# Varying a nanobody against a HigB toxin

The target was a HigB family toxin from an alphaproteobacterial type II toxin-antitoxin system: MRIIARNTITDFAANHPETRAPLEHWFRITKAAEWNTPQEVLASFSKSKVLNAERVRFEIGGGDYRLIAAFDFRRKIVFIKFIGTHAEYDRIDALTVSKH

The starting binder was this nanobody: EVQLVESGGGVVQPGGSLRLSCAASGFTVSDYDMFWYRQAAGIERELIASIDSDGDIYYADSVKGRFTISRDNSENTMYLQMNSLRAEDTGLYYCVKILREKTLGYIFRLVWGQGTLVTVSS

The two are predicted to dock like this:
């Protein structure tokens, strides 16, 4: 899938070096994937949670970090909407963050 | 203050070519992922091309082999070379960047240019 944007990951990893390996793993798997449904995403990332028709929340770094992505399954595009600590994630609205 | 200014749109015949420009200010184009979207009348905006900070390029199937995305770091400008234009390529073309907001975690939004109109007609 095409990921928007890669520099989102590299910028976060620069400030959170422990996330570099798990974020690169997420990026590599997601970039190579040709998912058609949220259920196919769960097959690759079993600890992830489907939030709605387009949004999935991922666990990064053993659950210390959260990533939210919005999927256009027809066009095979993934938009990163949020990356943060578990505590930061608990303070945002996962369905609306970075919506505009 | 991030600004994106598209230019180079116009009227062309089918099979013709156009080169779109996106002049950027407030950031360095080569440091960020950059995008071209288009919108035909009555249709949602479509991502048609992107170039990331590493130079990795994406094309939508509808434009692959006909359109070429590039950038010129000395002019801080992104380009879209459009060849073999078709009537279905008619629409408003947008240059797009992602803006990161450092509030609570890393939150993102799209920054859009004003658009440049491309009309492909006989």
């Amino acid at each position: 899938m095409r990921i928007i944007a890669r520099n989102t990951i590299t910028d976060f990893a620069a400030n959170h070096p422990e996330t570099r390996a798990p974020l690169e793993h997420w990026f590599r798997i997601t970039k190579a994937a040709e998912w058609n449904t949220p259920q196919e995403v769960l097959a690759s990332f079993s600890k992830s949670k489907v939030l709605n028709a387009e949004r999935v929340r991922f666990e990064i770094g053993g659950g210390d970090y959260r990533l939210i992505a919005a999927f256009d399954f027809r066009r095979k595009i993934v938009f990163i909407k949020f990356i943060g600590t578990h505590a930061e994630y608990d303070r945002i609205d996962a369905l609306t963050v970075s919506k505009h | 203050e991030v600004q994106l200014v598209e230019s180079g749109g116009g009227v062309v015949q089918p099979g013709g070519s156009l080169r779109l420009s996106c002049a950027a200010s407030g950031f360095t184009v080569s440091d960020y992922d950059m995008f071209w979207y288009r919108q035909a009348a009555g249709i949602e905006r479509e991502l048609i091309a992107s170039i990331d900070s590493d130079g990795d390029i994406y094309y939508a199937d509808s434009v692959k082999g006909r359109f070429t995305i590039s950038r010129d770091n000395s002019e801080n400008t992104m380009y879209l070379q459009m060849n073999s234009l078709r009537a279905e390529d008619t629409g408003l073309y947008y240059c797009v960047k992602i803006l990161r907001e450092k509030t609570l975690g890393y939150i993102f939004r799209l920054v859009w240019g004003q658009g440049t109109l491309v009309t492909v007609s006989s």

The nanobody's CDR3 loop lay along the target's strand at I80–I83, reaching helical residues around D11 and E88 and a loop at V97–S98. CDR1, CDR2 and the framework met the target's N-terminal stretch, R2–N7. Numbering is sequential along each chain, not an antibody scheme.

All structures and effects here were computed rather than measured, by comparing how predicted interfaces ranked.

## D33→E

Predicted binding was essentially unchanged by D33→E in CDR1. Aspartate had touched target A5 and hydrogen-bonded to the R6 backbone, while the longer glutamate formed a salt bridge with target R2 instead, apparently an even trade.

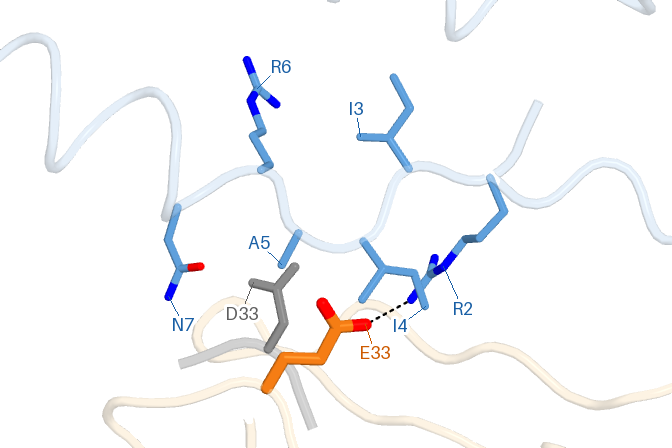
D33→E, with the old side chain gray, the new one orange and target residues R2–N7 blue. These views use one predicted model apiece and draw its polar contacts as dashes; the text counts only contacts that most of the models share.

## Y32→M

The CDR1 replacement Y32→M left predicted affinity about the same. Tyrosine had rested against target N7 and methionine only grazed it, suggesting that this contact contributed little.

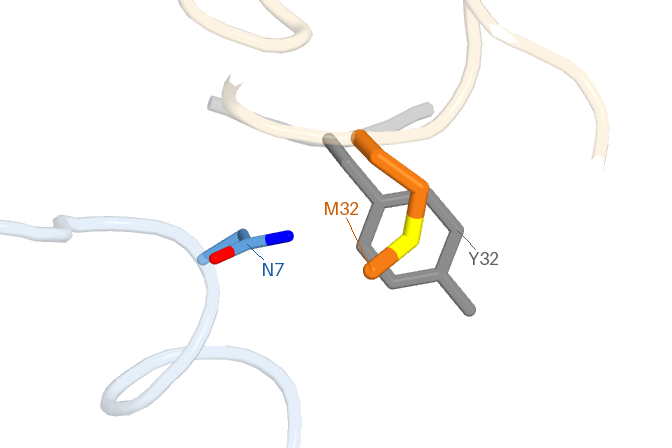
Y32→M beside target N7.

## D33→I and Y106→L

Combining D33→I in CDR1 with Y106→L in CDR3 gave a far poorer predicted binder. The old side chains had hydrogen-bonded to the target's R6 backbone and N15, which hydrocarbon side chains cannot do. The mutant could not be placed reliably, and neither replacement could be blamed alone.

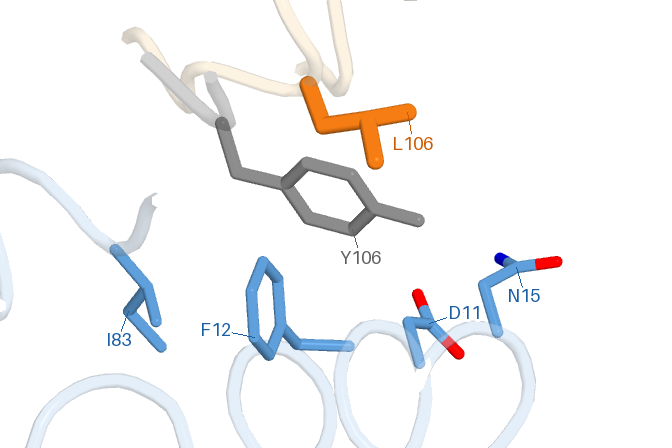
Y106→L laid onto the earlier design's pose, near target D11, F12, N15 and I83.

## R100→I

With R100→I in CDR3, predicted affinity was higher. Arginine's salt bridge to target D11 disappeared, and isoleucine only brushed T8 and D11. However, binder K102 now paired with D11, so the acid probably needed just one well-placed partner. This mutant became the best design so far.

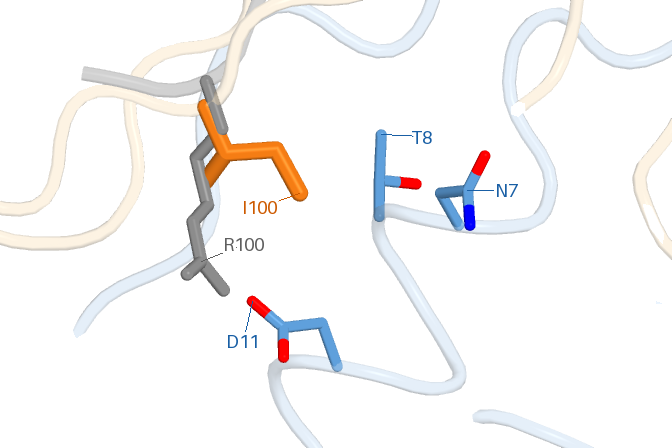
R100→I near target N7, T8 and D11.

## Y106→L

Added to that design, Y106→L reduced predicted binding. Leucine still packed against target D11 and F12 and kept the backbone hydrogen bond with I83, but lost the bond to N15. Some packing elsewhere also disappeared. Tyrosine likely suited this helix by offering both a broad ring and a polar tip.

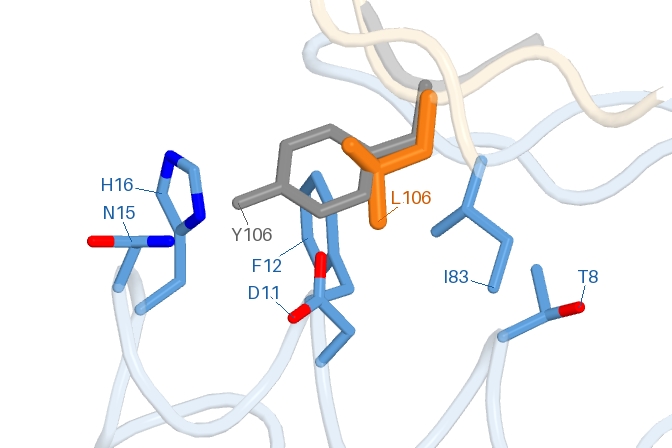
Y106→L among target D11, F12, N15 and I83.

## D33→K

The D33→K mutant was predicted to bind far more weakly. Aspartate had contacted target A5 and the R6 backbone, whereas lysine yielded no trustworthy binding geometry. A positive charge near target R2 and R6 may have been repelled.

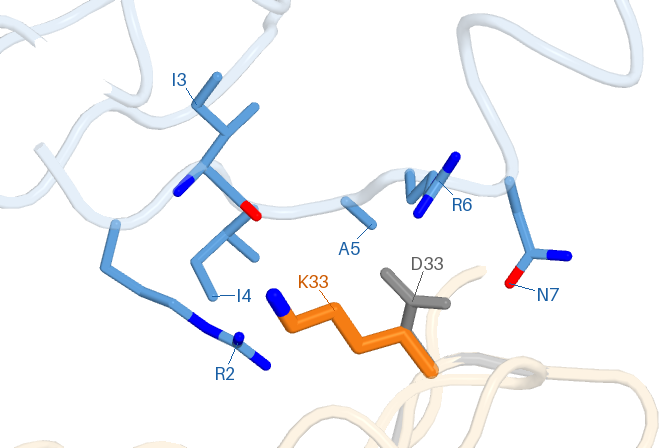
D33→K laid onto the earlier design's pose, beside target R2–N7.

## G105→N

Predicted affinity was much lower with G105→N in CDR3. Glycine had skimmed target F82, I83, G84 and E88. The mutant's placement was uncertain, but a side chain here may have crowded the surface or strained the loop.

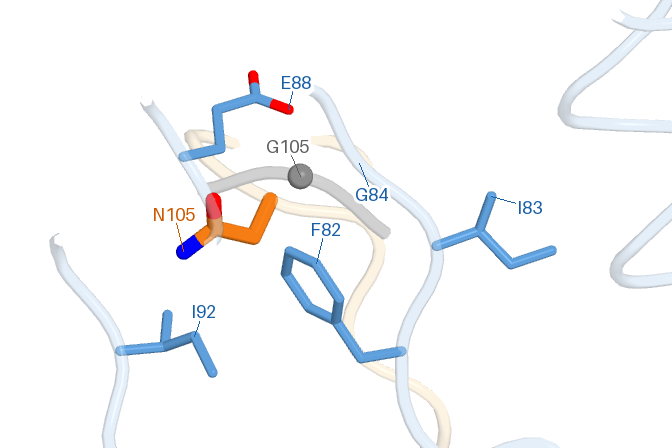
G105→N near target F82, I83, G84 and E88.

## F108→S

F108→S in CDR3 greatly improved predicted binding. Phenylalanine had packed against target T8 and I80–I83. Serine kept the backbone hydrogen bonds to target K81 and S98 and added bonds to T8 and the I80 backbone, so a small hydroxyl seemed to suit this partly polar spot. The best design so far now carried R100→I and F108→S.

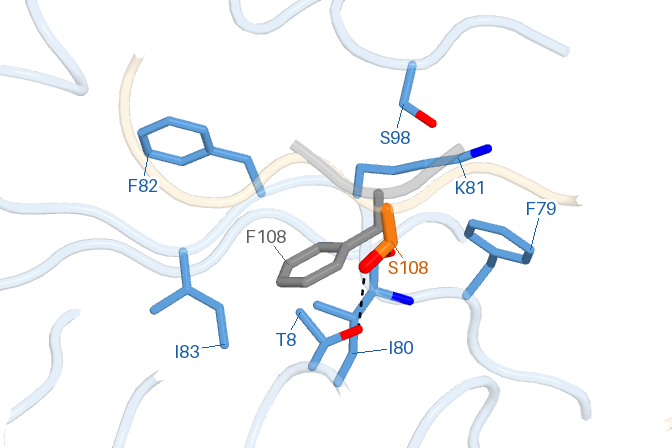
F108→S with target T8, F79–I83 and S98.

## L104→I

L104→I in CDR3 made no appreciable difference to predicted affinity. Both isomers lay against target E88, R91 and I92, which apparently accepted either branching pattern. Leucine stayed.

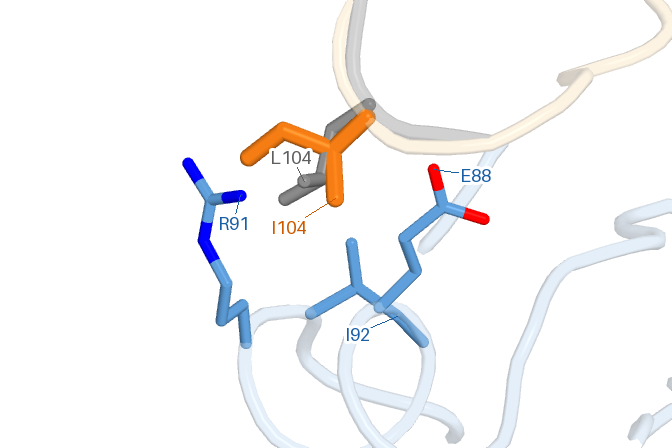
L104→I against target E88, R91 and I92.

## F35→Y

The CDR1 mutant F35→Y was predicted to bind about as tightly as the best design so far. Either ring covered target I4, and the hydroxyl added no contact, so phenylalanine was retained.

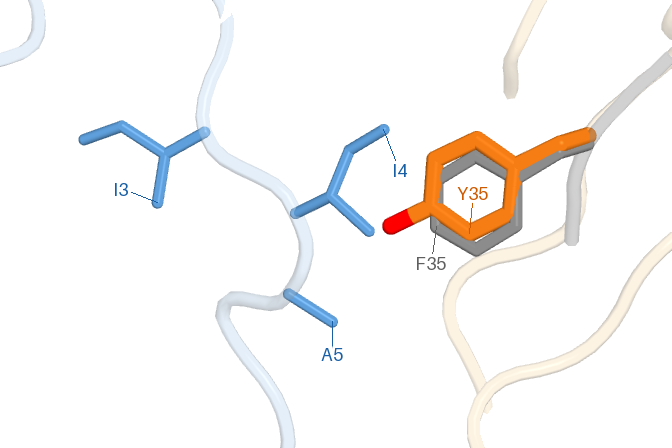
F35→Y beside target I3, I4 and A5.

## Y58→N and L110→D

Predicted binding was reduced when Y58→N in CDR2 accompanied L110→D in CDR3. Asparagine still touched target R2, but binder S50 and D56 lost their polar bonds to that arginine. Aspartate gave up leucine's faint contacts with target I4 and H100. Either replacement could have been responsible.

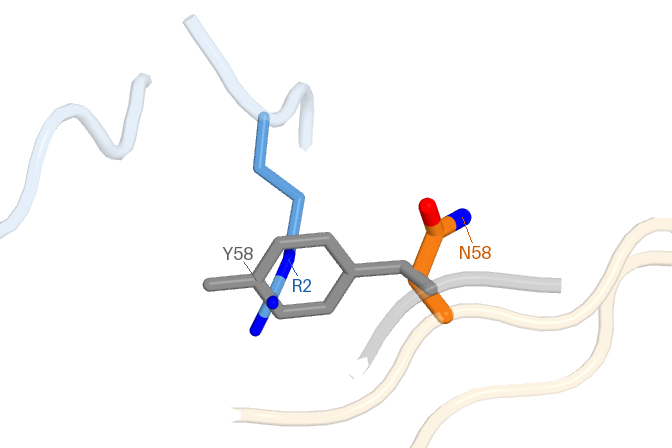
Y58→N beside target R2.

## S50→I and S108→F

Together, S50→I in CDR2 and the reversion S108→F made a better predicted binder. Position 50 traded a hydrogen bond to target R2 for hydrophobic packing on I4. The restored phenylalanine lost serine's side-chain bonds but lay against target F79 and K81. Binder I57 gained a backbone bond to target R2 and binder Y58 engaged target R75, while binder D33 lost its contacts.

This became the best design so far. It differed from the earlier R100→I mutant only by S50→I, so isoleucine was favored when position 108 held phenylalanine. It was never tested alongside serine there.

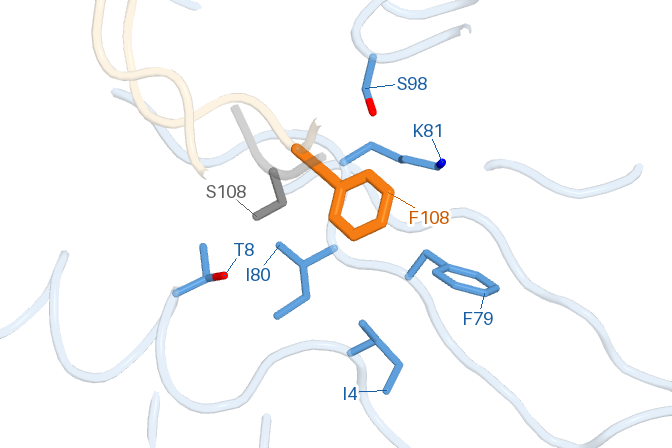
S108→F with target T8, F79, K81 and S98.

## F35→W

F35→W lowered predicted affinity sharply. Tryptophan kept the contact with target I4 and reached F79, but binder F108 lost its own packing on F79, and binder I107 left target S98. The larger ring may have displaced CDR3.

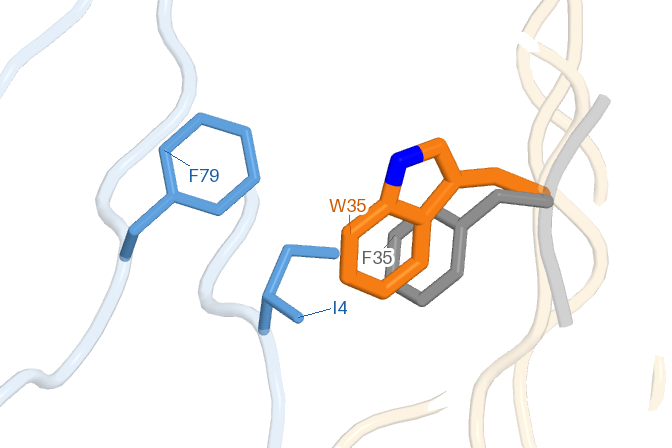
F35→W near target I4 and F79.

## G105→A

The G105→A mutant was a much poorer predicted binder. Alanine pressed against target F82 and E88, which glycine had only skimmed, and binder L104 lost its packing on target R91 and I92. Given asparagine's result, this position seemed to have no room for even a methyl group.

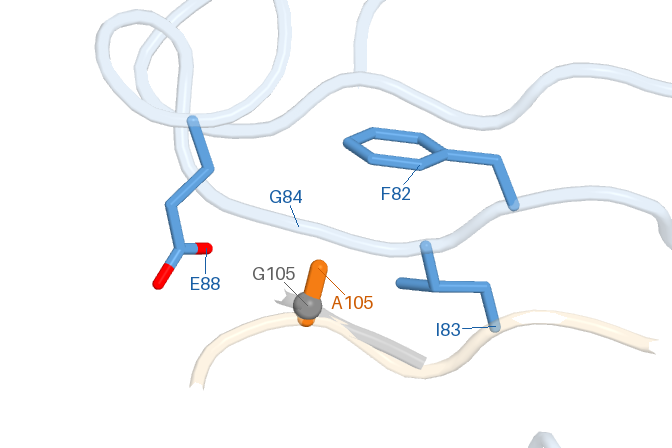
G105→A against target F82, I83, G84 and E88.

## F35→L and L104→W

A mutant with both F35→L and L104→W was predicted to bind more weakly. Leucine at 35 lost steady contact with target I4, and tryptophan at 104 kept target R91 but not E88 or I92. Both sites lost packing, so their effects could not be separated.

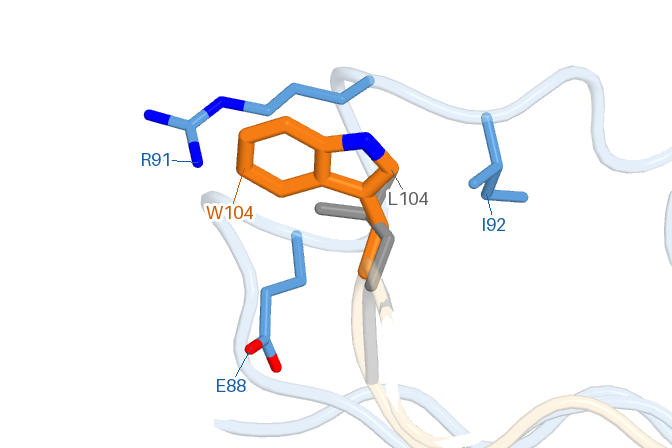
L104→W near target E88, R91 and I92.

## I107→E

Predicted binding was greatly reduced by I107→E in CDR3. Isoleucine had rested on target V97 and S98, while glutamate lay against F82 and V97. Binder F108 also lost its backbone pairing with target K81. Placing a charge between hydrophobic residues was probably costly and may have shifted the loop.

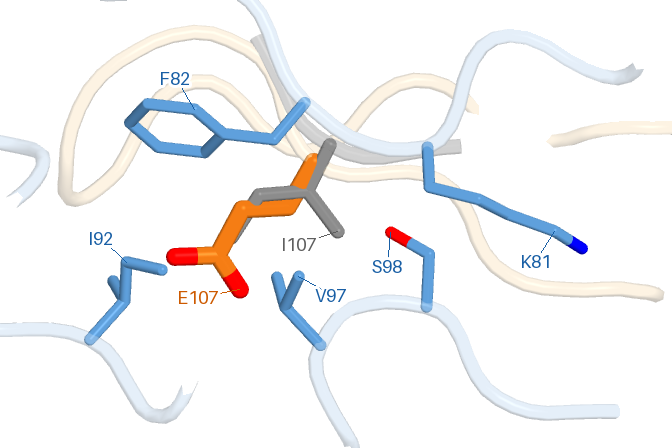
I107→E among target K81, F82, V97 and S98.

## Y58→N

On its own, Y58→N gave far lower predicted affinity. Tyrosine had spanned target R2, R75 and I77 and hydrogen-bonded to R75. Asparagine kept only R2, and binder I57 lost its backbone bond to that residue. The shorter side chain apparently could not cover the patch.

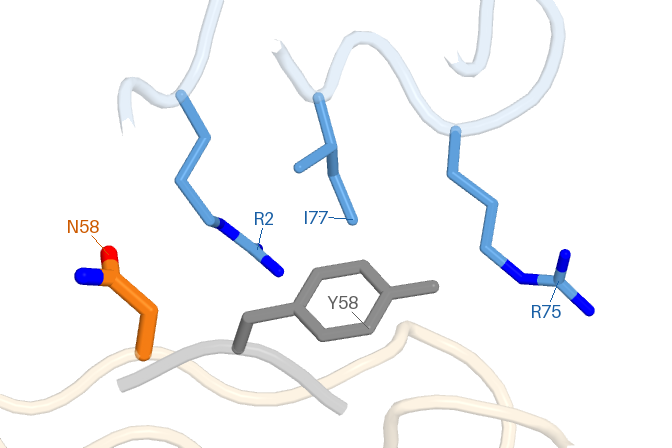
Y58→N with target R2, R75 and I77.

## E101→K

The CDR3 charge reversal E101→K produced a poorer predicted binder. Neither side chain steadily touched the target. Binder Y58 lost its hydrogen bond to target R75, but the local contacts did not explain the result.

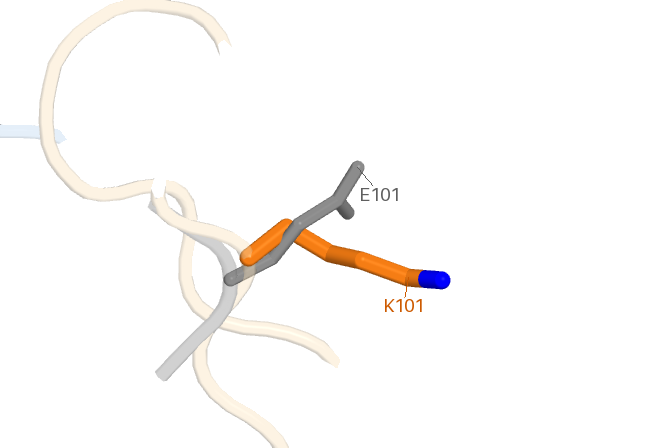
E101→K, with no target residue close enough to be drawn.

## The best design: S50→I and R100→I

The best design overall carried S50→I and R100→I and was predicted to bind far more tightly than the start.

Its sequence was: EVQLVESGGGVVQPGGSLRLSCAASGFTVSDYDMFWYRQAAGIERELIAIIDSDGDIYYADSVKGRFTISRDNSENTMYLQMNSLRAEDTGLYYCVKILIEKTLGYIFRLVWGQGTLVTVSS

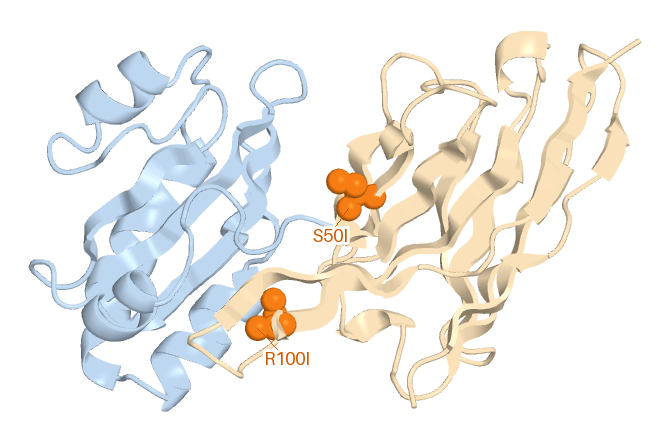
The final complex, with the target pale blue, the binder pale orange and the side chains changed by S50→I and R100→I as orange spheres.

## What this target wants from a binder

The predictions favored a CDR3 whose backbone paired with target K81 and I83. That loop did best with a medium aliphatic residue at 104, glycine at 105, tyrosine at 106 against the target's D11–N15 helix, and isoleucine at 107 against target V97. Isoleucine was preferred to arginine at 100, with binder K102 answering target D11. Position 108 depended on context: serine clearly beat phenylalanine alongside binder S50, yet the best design combined phenylalanine with I50.

Outside CDR3, the predictions favored covering target I4 with isoleucine at 50 and phenylalanine or tyrosine at 35, and spanning target R2, R75 and I77 with tyrosine at 58.

They argued against lysine at 33 or 101, tryptophan at 35, a side chain at 105, glutamate at 107, and shrinking either tyrosine at 58 or 106.